# Shaping an antibody against a Corynebacterium DUF6457 protein

We begin with an antibody Fv modelled against a DUF6457 domain-containing protein from Corynebacterium.

Starting design: VH: QVQLLESGGGLVQPGGSLRLSCAASGFTFSDYAMSWVRQAPGKGLEWVSGIQVYQGTTYYADSVKGRFTISRDNSKNTLYLQMNSLRAEDTAVYYCARNRRYSSSFTGLAYWGQGTLVTVSS VL: QSVLTQPPSASGTPGQRVTISCSGSSSNIRLDIESWYQQLPGTAPKLLIYKNKKRPSGVPDRFSGSKSGTSASLAISGLQSEDEADYYCSAQGVNTNLAVFGGGTKLTVL

Target, possibly one domain of the protein: MGDFEKWLREASEAVGVDYEVLEPRINDLLDLTKHVAHGPSRPAAPLTAFLVGVSAGKASGSNEEMSAKALESIKSLVSIIEEKYPAAEE

Co-folded model of the target and the binder:
């Protein structure tokens, strides 16, 4: 188990959130931080991730439901960023 | 110009091994997630494997899990697929594909190579 | 055998609007349908639609995508003979992060 995963498991335990909520969303959250950093601002990235977490926690009791809600929130935010801060086309 | 060039395909016996390579150019290779997608003759597309930019995390379709290993060498701008314990049903054209910018979703494969044919036959 | 269901074929005449459907089969795997690909005979696939409705640069606006519930649709307006190709939808497992393709639809332009 690498240091990245080990830390995230420790952090999850410390704040009382099952790692299984986070694990499917790790790449989605990292994508979000890139969009925020290259769009609105770099300092907004951790704050935006916080909003995603709070939104997910309010919507569901099951791990799968919370994780899926986080994905929906991430997609919505990325869409807003792409419209307001269009990047160079691929 | 974005270019992806697969190589290493060929004829191999069941149970054998083969390594595919995909040479990438025209973009910053280390910034993008990559996939292998295959297509058996006369059949549809099957996503086989992907590798993320974040922590190098790898993913595999159930049909190849435990037999195939995706890897990348950022210093050589090259993606690899090590295929072991090959079966007749692995016969296909294998495509290398690159994700869209800032996207970890393997559904958004923006650029594709020409493919390399792998034939698994006695 | 695909977890995303597409009709195996579709047809239209030049100038018509044709739609191609894609739906997730019921299973233990939650799927998020996002993308469509065109594959012309003898060529590699080309991304037509991502994020349900967005087009990459160079894809004409007569190609459009939409999504309703667990189903997605690709529409081709002003059908042209060069649109004769195979079309694939693609989804990601919400919790697995694995991609899957639909079985494909062969579009014939009559």

Numbering runs sequentially along each chain. Binder residues carry VH or VL, and unlabelled residues are the target's. VH Y54, VH Y102 and VH S104 lie along the helical stretch from N27 to H38. VL D32 and VL E34 pair with K75, while VL K51 and VL K54 pair with E82.

The structures, and every verdict on whether binding rises, falls or holds, are computed rather than measured. Each trial mutates the best design so far, which we call the reference.

## The N27 helix and its surroundings

Upon mutation to VH V53P and VL N95D, the complex is predicted to form far less readily. The valine only grazes K34, and the asparagine P24, R25, E64 and S67. The variant cannot be placed reliably, so contacts leave this unexplained.

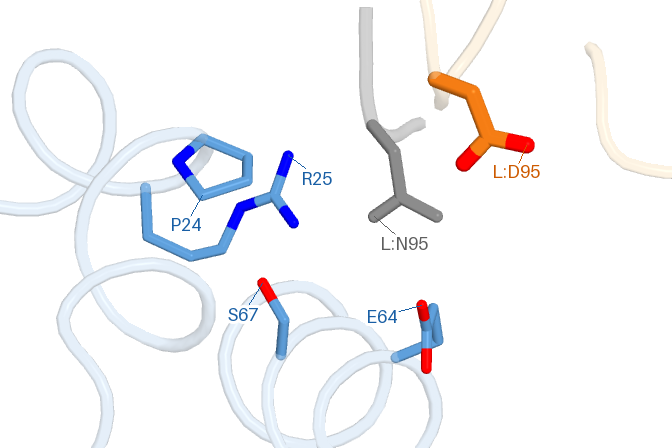
VL N95D near P24, R25, E64 and S67, with the old side chain gray, the new orange and the target blue. Each close-up shows one of several predicted models, with close polar atoms joined by dashes; only those that persist from model to model count as bonds in the text.

Pairing VH D31Y with VH S104Y strongly disfavors predicted binding. VH D31 merely brushes K34, but VH S104 hydrogen-bonds to the target's D31 through both backbone and side chain. No dependable pose emerges; perhaps tyrosine is too bulky for the serine's place.

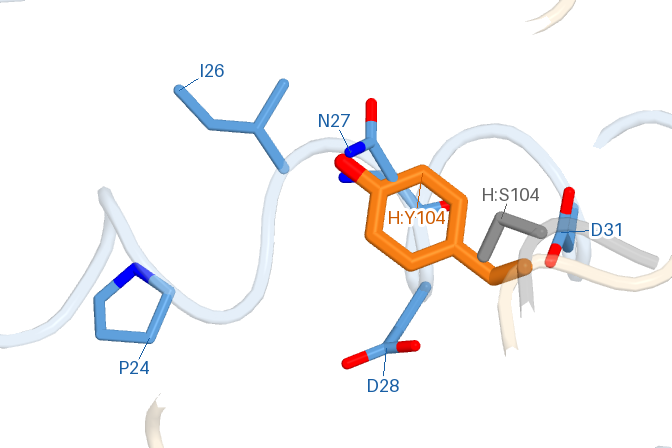
VH S104Y, overlaid on the earlier pose, near N27, D28 and D31.

When VL K51R and VL V94M enter the reference, predicted binding improves. Arginine keeps the E82 salt bridge and adds packing against V78. Methionine keeps the backbone hydrogen bond to R25 and rests against L71 and E72, where valine meets A68 and L71. Either longer side chain may help, and both carry forward.

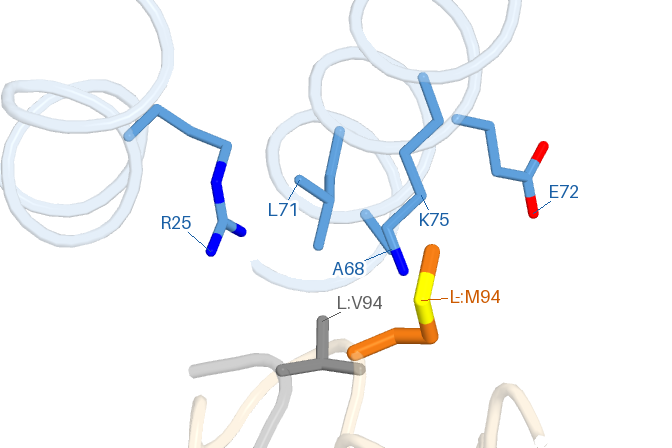
VL V94M beside R25, A68, L71 and E72.

With VH Y102F and VL K53N, computed binding comes out stronger than for the reference. The ring still lies against K34, H35 and H38, though its backbone hydrogen bond to H35 goes. VL position 53 has no lasting contact before or after. Local contacts offer little explanation, although VH Y54 and VH Y59 regain hydrogen bonds nearby. We keep both mutations.

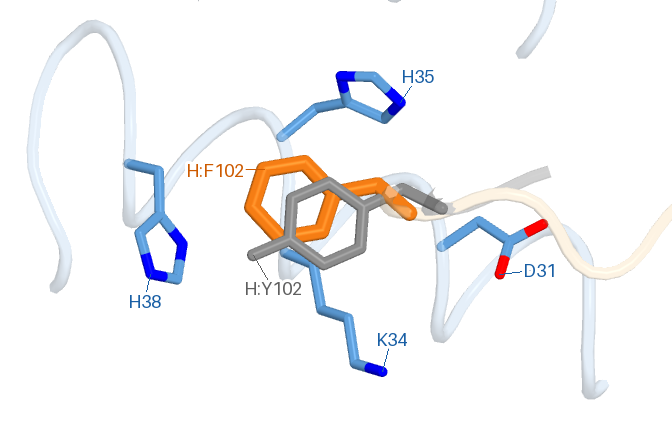
VH Y102F beside K34, H35 and H38.

Upon adding VH R100G and VL N97Y, the modelled complex forms less readily. Tyrosine preserves the hydrogen bond to the P24 backbone and adds packing against N27, but glycine gives up arginine's salt bridges to E82 and E90. That lost charge pairing is the likelier cost.

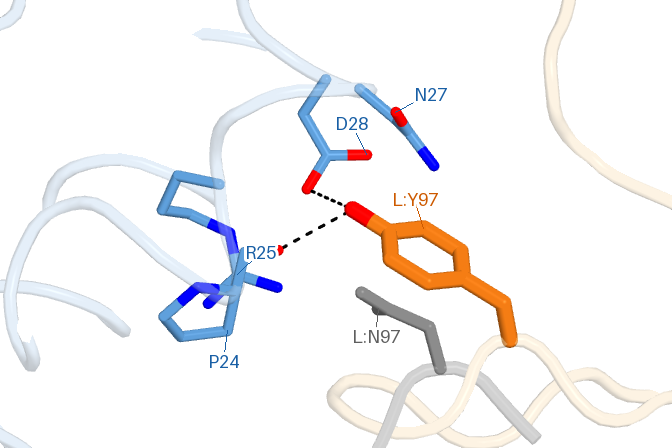
VL N97Y near P24, R25, N27 and D28.

Combining VH Y54G and VL D32L heavily disfavors binding in the prediction. Glycine removes a ring that covers N27, L30 and K34 and hydrogen-bonds to L30 and D31. Leucine cannot replace aspartate's salt bridge to K75. The variant's placement is uncertain, and either loss could matter.

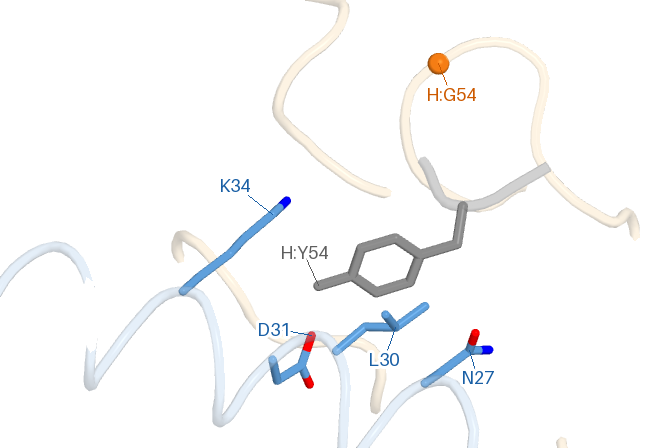
VH Y54G, overlaid on the earlier pose, with N27, L30, D31 and K34.

## The acidic tail and the helical faces

When VH R101Y, VL Q92R and VL G93D are introduced, modelled binding improves. Tyrosine settles against A87 and E90 in the target's tail, which arginine only skims. VL R92, unlike the unengaged glutamine, bridges to D28 and leans on L71, despite the positive R25 nearby. VL position 93 makes no steady contact either way. All three join the reference, with their separate contributions unknown.

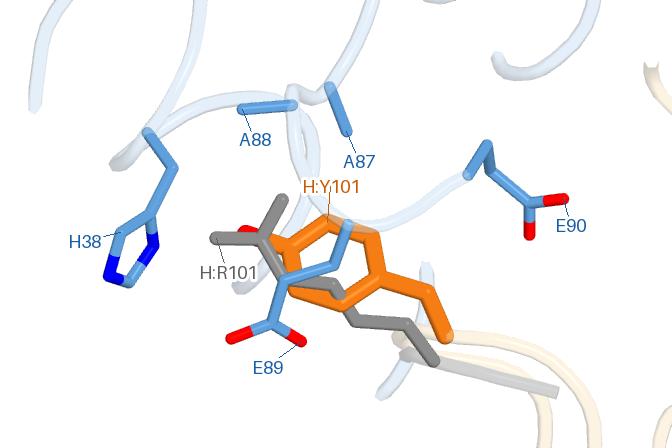
VH R101Y near H38, A87 and E90.

With VH Y32D and VL Y50L, predicted binding comes out far weaker. The tyrosines' hydrogen bonds, to E89 and E82 respectively, disappear, as does the bridge from VH R100 to E82. Neither replacement engages the target, and the acidic tail may repel aspartate.

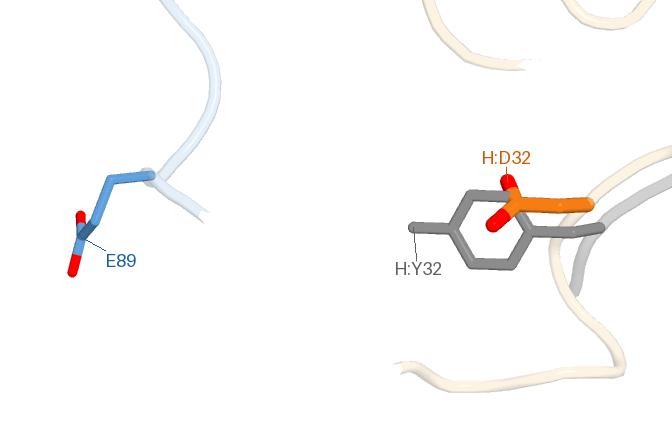
VH Y32D with the target's E89.

Upon introducing VH S103L, VL D32G and VL Y50N, the complex is expected to form much less readily. The serine hardly reaches D31, whereas the aspartate pairs with K75 and the tyrosine bonds to E82. Removing those polar partners is a plausible cause, but we have no trustworthy pose to inspect.

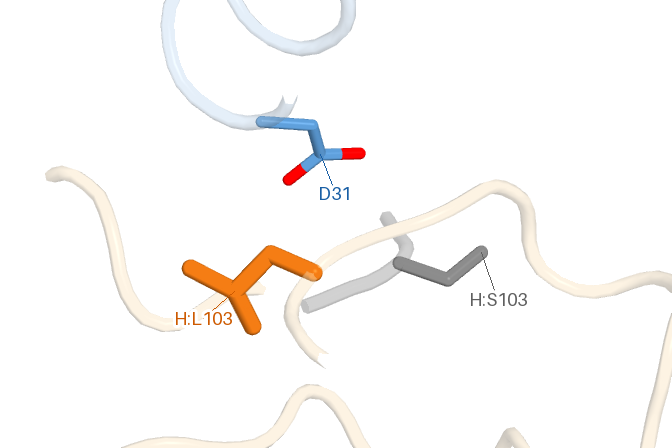
VH S103L with the target's D31.

Together, VH F102Y and VL N95L have a roughly neutral influence on predicted binding. Tyrosine reproduces phenylalanine's contacts with K34, H35 and H38, suggesting that the hydroxyl matters little. Leucine reaches E64, where asparagine only brushes E23 and P24. The reference stays.

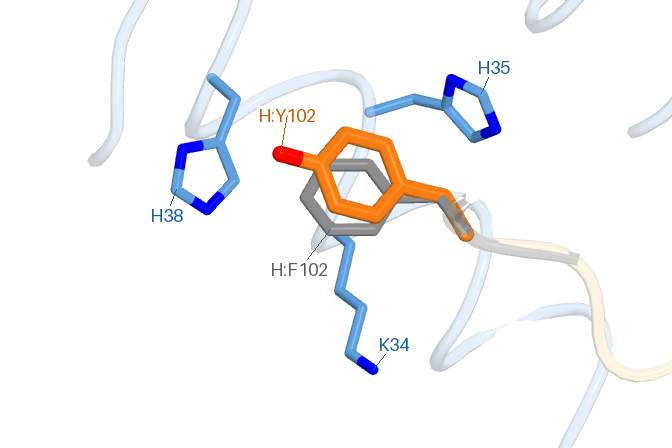
VH F102Y against K34, H35 and H38.

## Around K75, D28 and D31

When VH Y101E, VL R51W and VL R92L enter the reference, computed binding is greatly weakened. Glutamate loses the packing on A87 and E90. Tryptophan still covers K75 and V78 but forfeits the S79 hydrogen bond and E82 salt bridge, while leucine lets go of D28 and L71. Each mutation makes the binder less positive near acidic target residues, which may explain the drop.

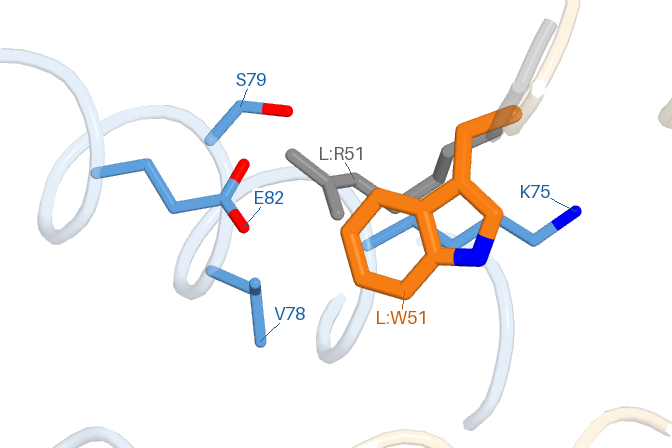
VL R51W beside K75, V78, S79 and E82.

With VH V53E, VH Q55V and VL N97Q, modelled binding comes out far below the reference. Glutamate turns a glancing contact with K34 into a salt bridge, but also approaches the negative D31, possibly outweighing that gain. VH V55 retains packing against F4. VL Q97 holds the P24 backbone but loses the hydrogen bond to R25.

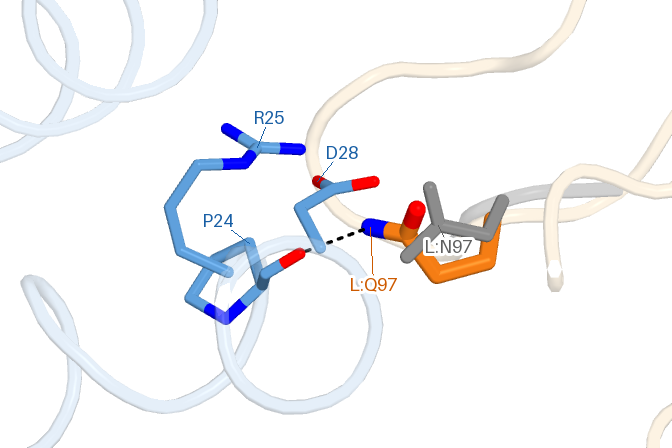
VL N97Q near P24, R25 and D28.

Upon making VL R92E and VL N95V, the predicted complex forms far less readily. Glutamate abandons D28 and L71 for a bridge to K75, and valine picks up E64. Across the interface, VH Y54 loses its hydrogen bonds to D31, so the mutations may disturb how the whole antibody sits.

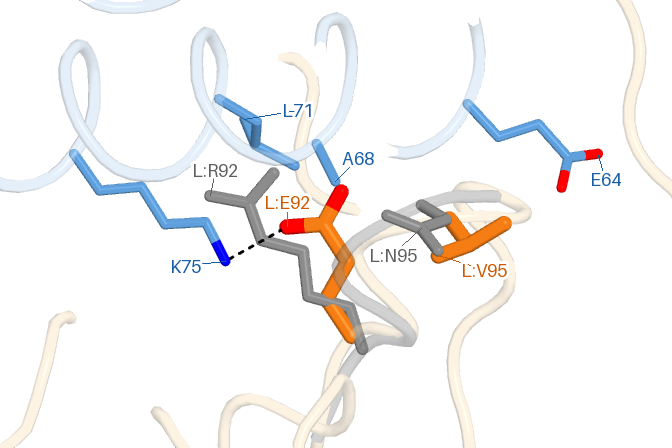
VL R92E and VL N95V near E64, L71 and K75, with the old binder overlaid on the new pose.

The combination of VH Y54F, VH Q55L and VL R51K strongly disfavors computed binding. Phenylalanine touches F4 and L30 but lacks tyrosine's hydrogen bonds to L30 and D31, so this hydroxyl may well matter. Leucine stays against F4. Lysine keeps the E82 bridge while losing K75, V78 and S79, another possible cost.

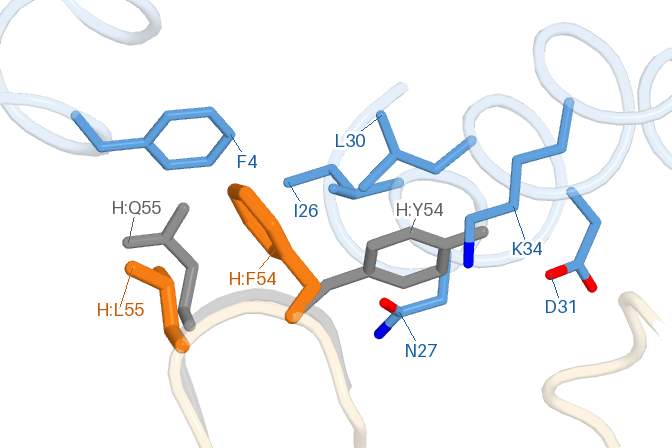
VH Y54F and VH Q55L near F4, N27, L30 and D31.

When VH Y101R and VL M94V are introduced, predicted binding is essentially unchanged. Both restore starting residues. Arginine still meets E90 and valine keeps the backbone bond to R25, though packing on A87 and A68 fades. This hints that the earlier gains owe more to their companion mutations. We retain the reference.

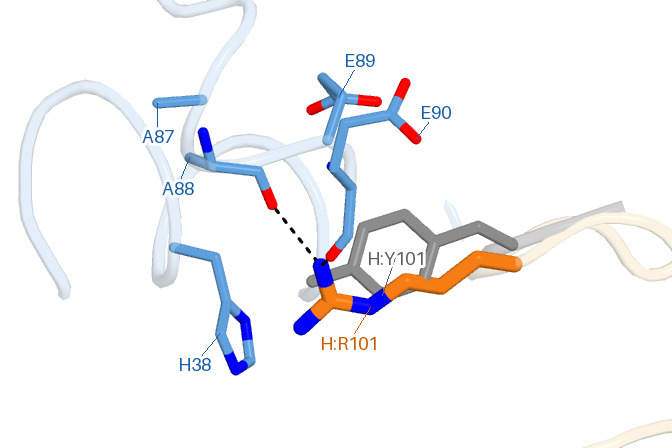
VH Y101R near H38, A87 and E90.

With VH Y59G and VL D32G, expected binding comes out much weaker. The glycines replace neither tyrosine's hydrogen bond to N27 nor aspartate's salt bridge to K75, and they may also loosen their loops.

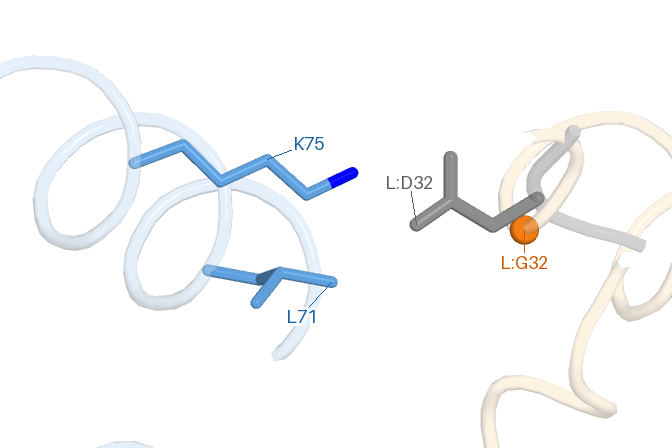
VL D32G beside L71 and K75.

Upon adding VL E34D and VL R92E, the modelled complex forms far less readily. The shorter aspartate still pairs with K75 but no longer packs against it. VL E92 now bridges to R25, yet faces the like charge of D28, suggesting that a positive side chain suits this spot better.

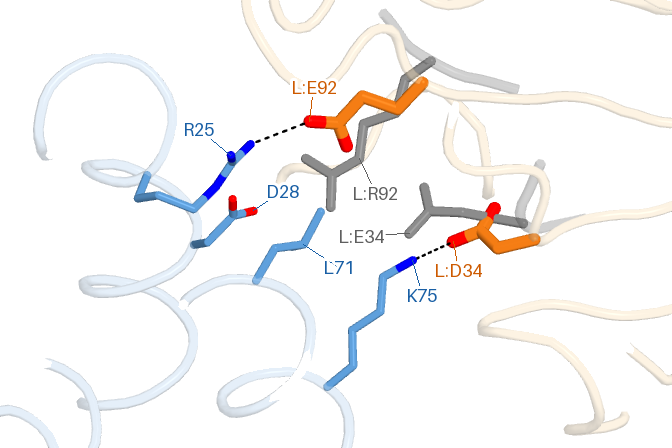
VL R92E and VL E34D among R25, D28, L71 and K75.

## The whole interface

The best design overall carries VH R101Y and VH Y102F, with VL K51R, VL K53N, VL Q92R, VL G93D and VL V94M. Its predicted binding is far better than at the start, and its interface is modelled with confidence.

Final design: VH: QVQLLESGGGLVQPGGSLRLSCAASGFTFSDYAMSWVRQAPGKGLEWVSGIQVYQGTTYYADSVKGRFTISRDNSKNTLYLQMNSLRAEDTAVYYCARNRYFSSSFTGLAYWGQGTLVTVSS VL: QSVLTQPPSASGTPGQRVTISCSGSSSNIRLDIESWYQQLPGTAPKLLIYRNNKRPSGVPDRFSGSKSGTSASLAISGLQSEDEADYYCSARDMNTNLAVFGGGTKLTVL

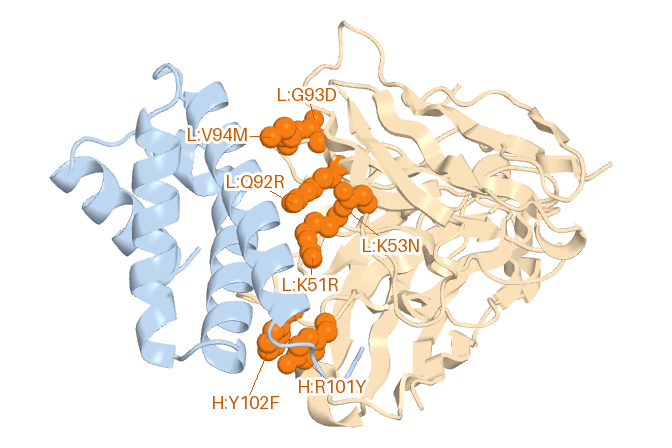
The final complex, with the target pale blue, the binder pale orange and side chains that differ from the start as orange spheres.

So what does this target want? Because the mutations come in groups, our reading of each position is an inference. Along the N27 helix, the predictions favor a hydrogen-bonding tyrosine at VH 54, supported by VH Y59, a small polar residue at VH 104, and either phenylalanine or tyrosine at VH 102.

Elsewhere they favor matched charges: VL D32 and VL E34 around K75, and arginines at VL 92 for D28, VL 51 for E82, and VH 100 for E82 and E90. VH Y32, VL Y50 and VL N97 add hydrogen bonds. There appears to be latitude for tyrosine or arginine at VH 101, and methionine or valine at VL 94.

The predictions disfavor designs that cut contacting side chains back to glycine, crowd VH 104, or bring acids close to D28, D31 or the tail, even when a new salt bridge comes with the change.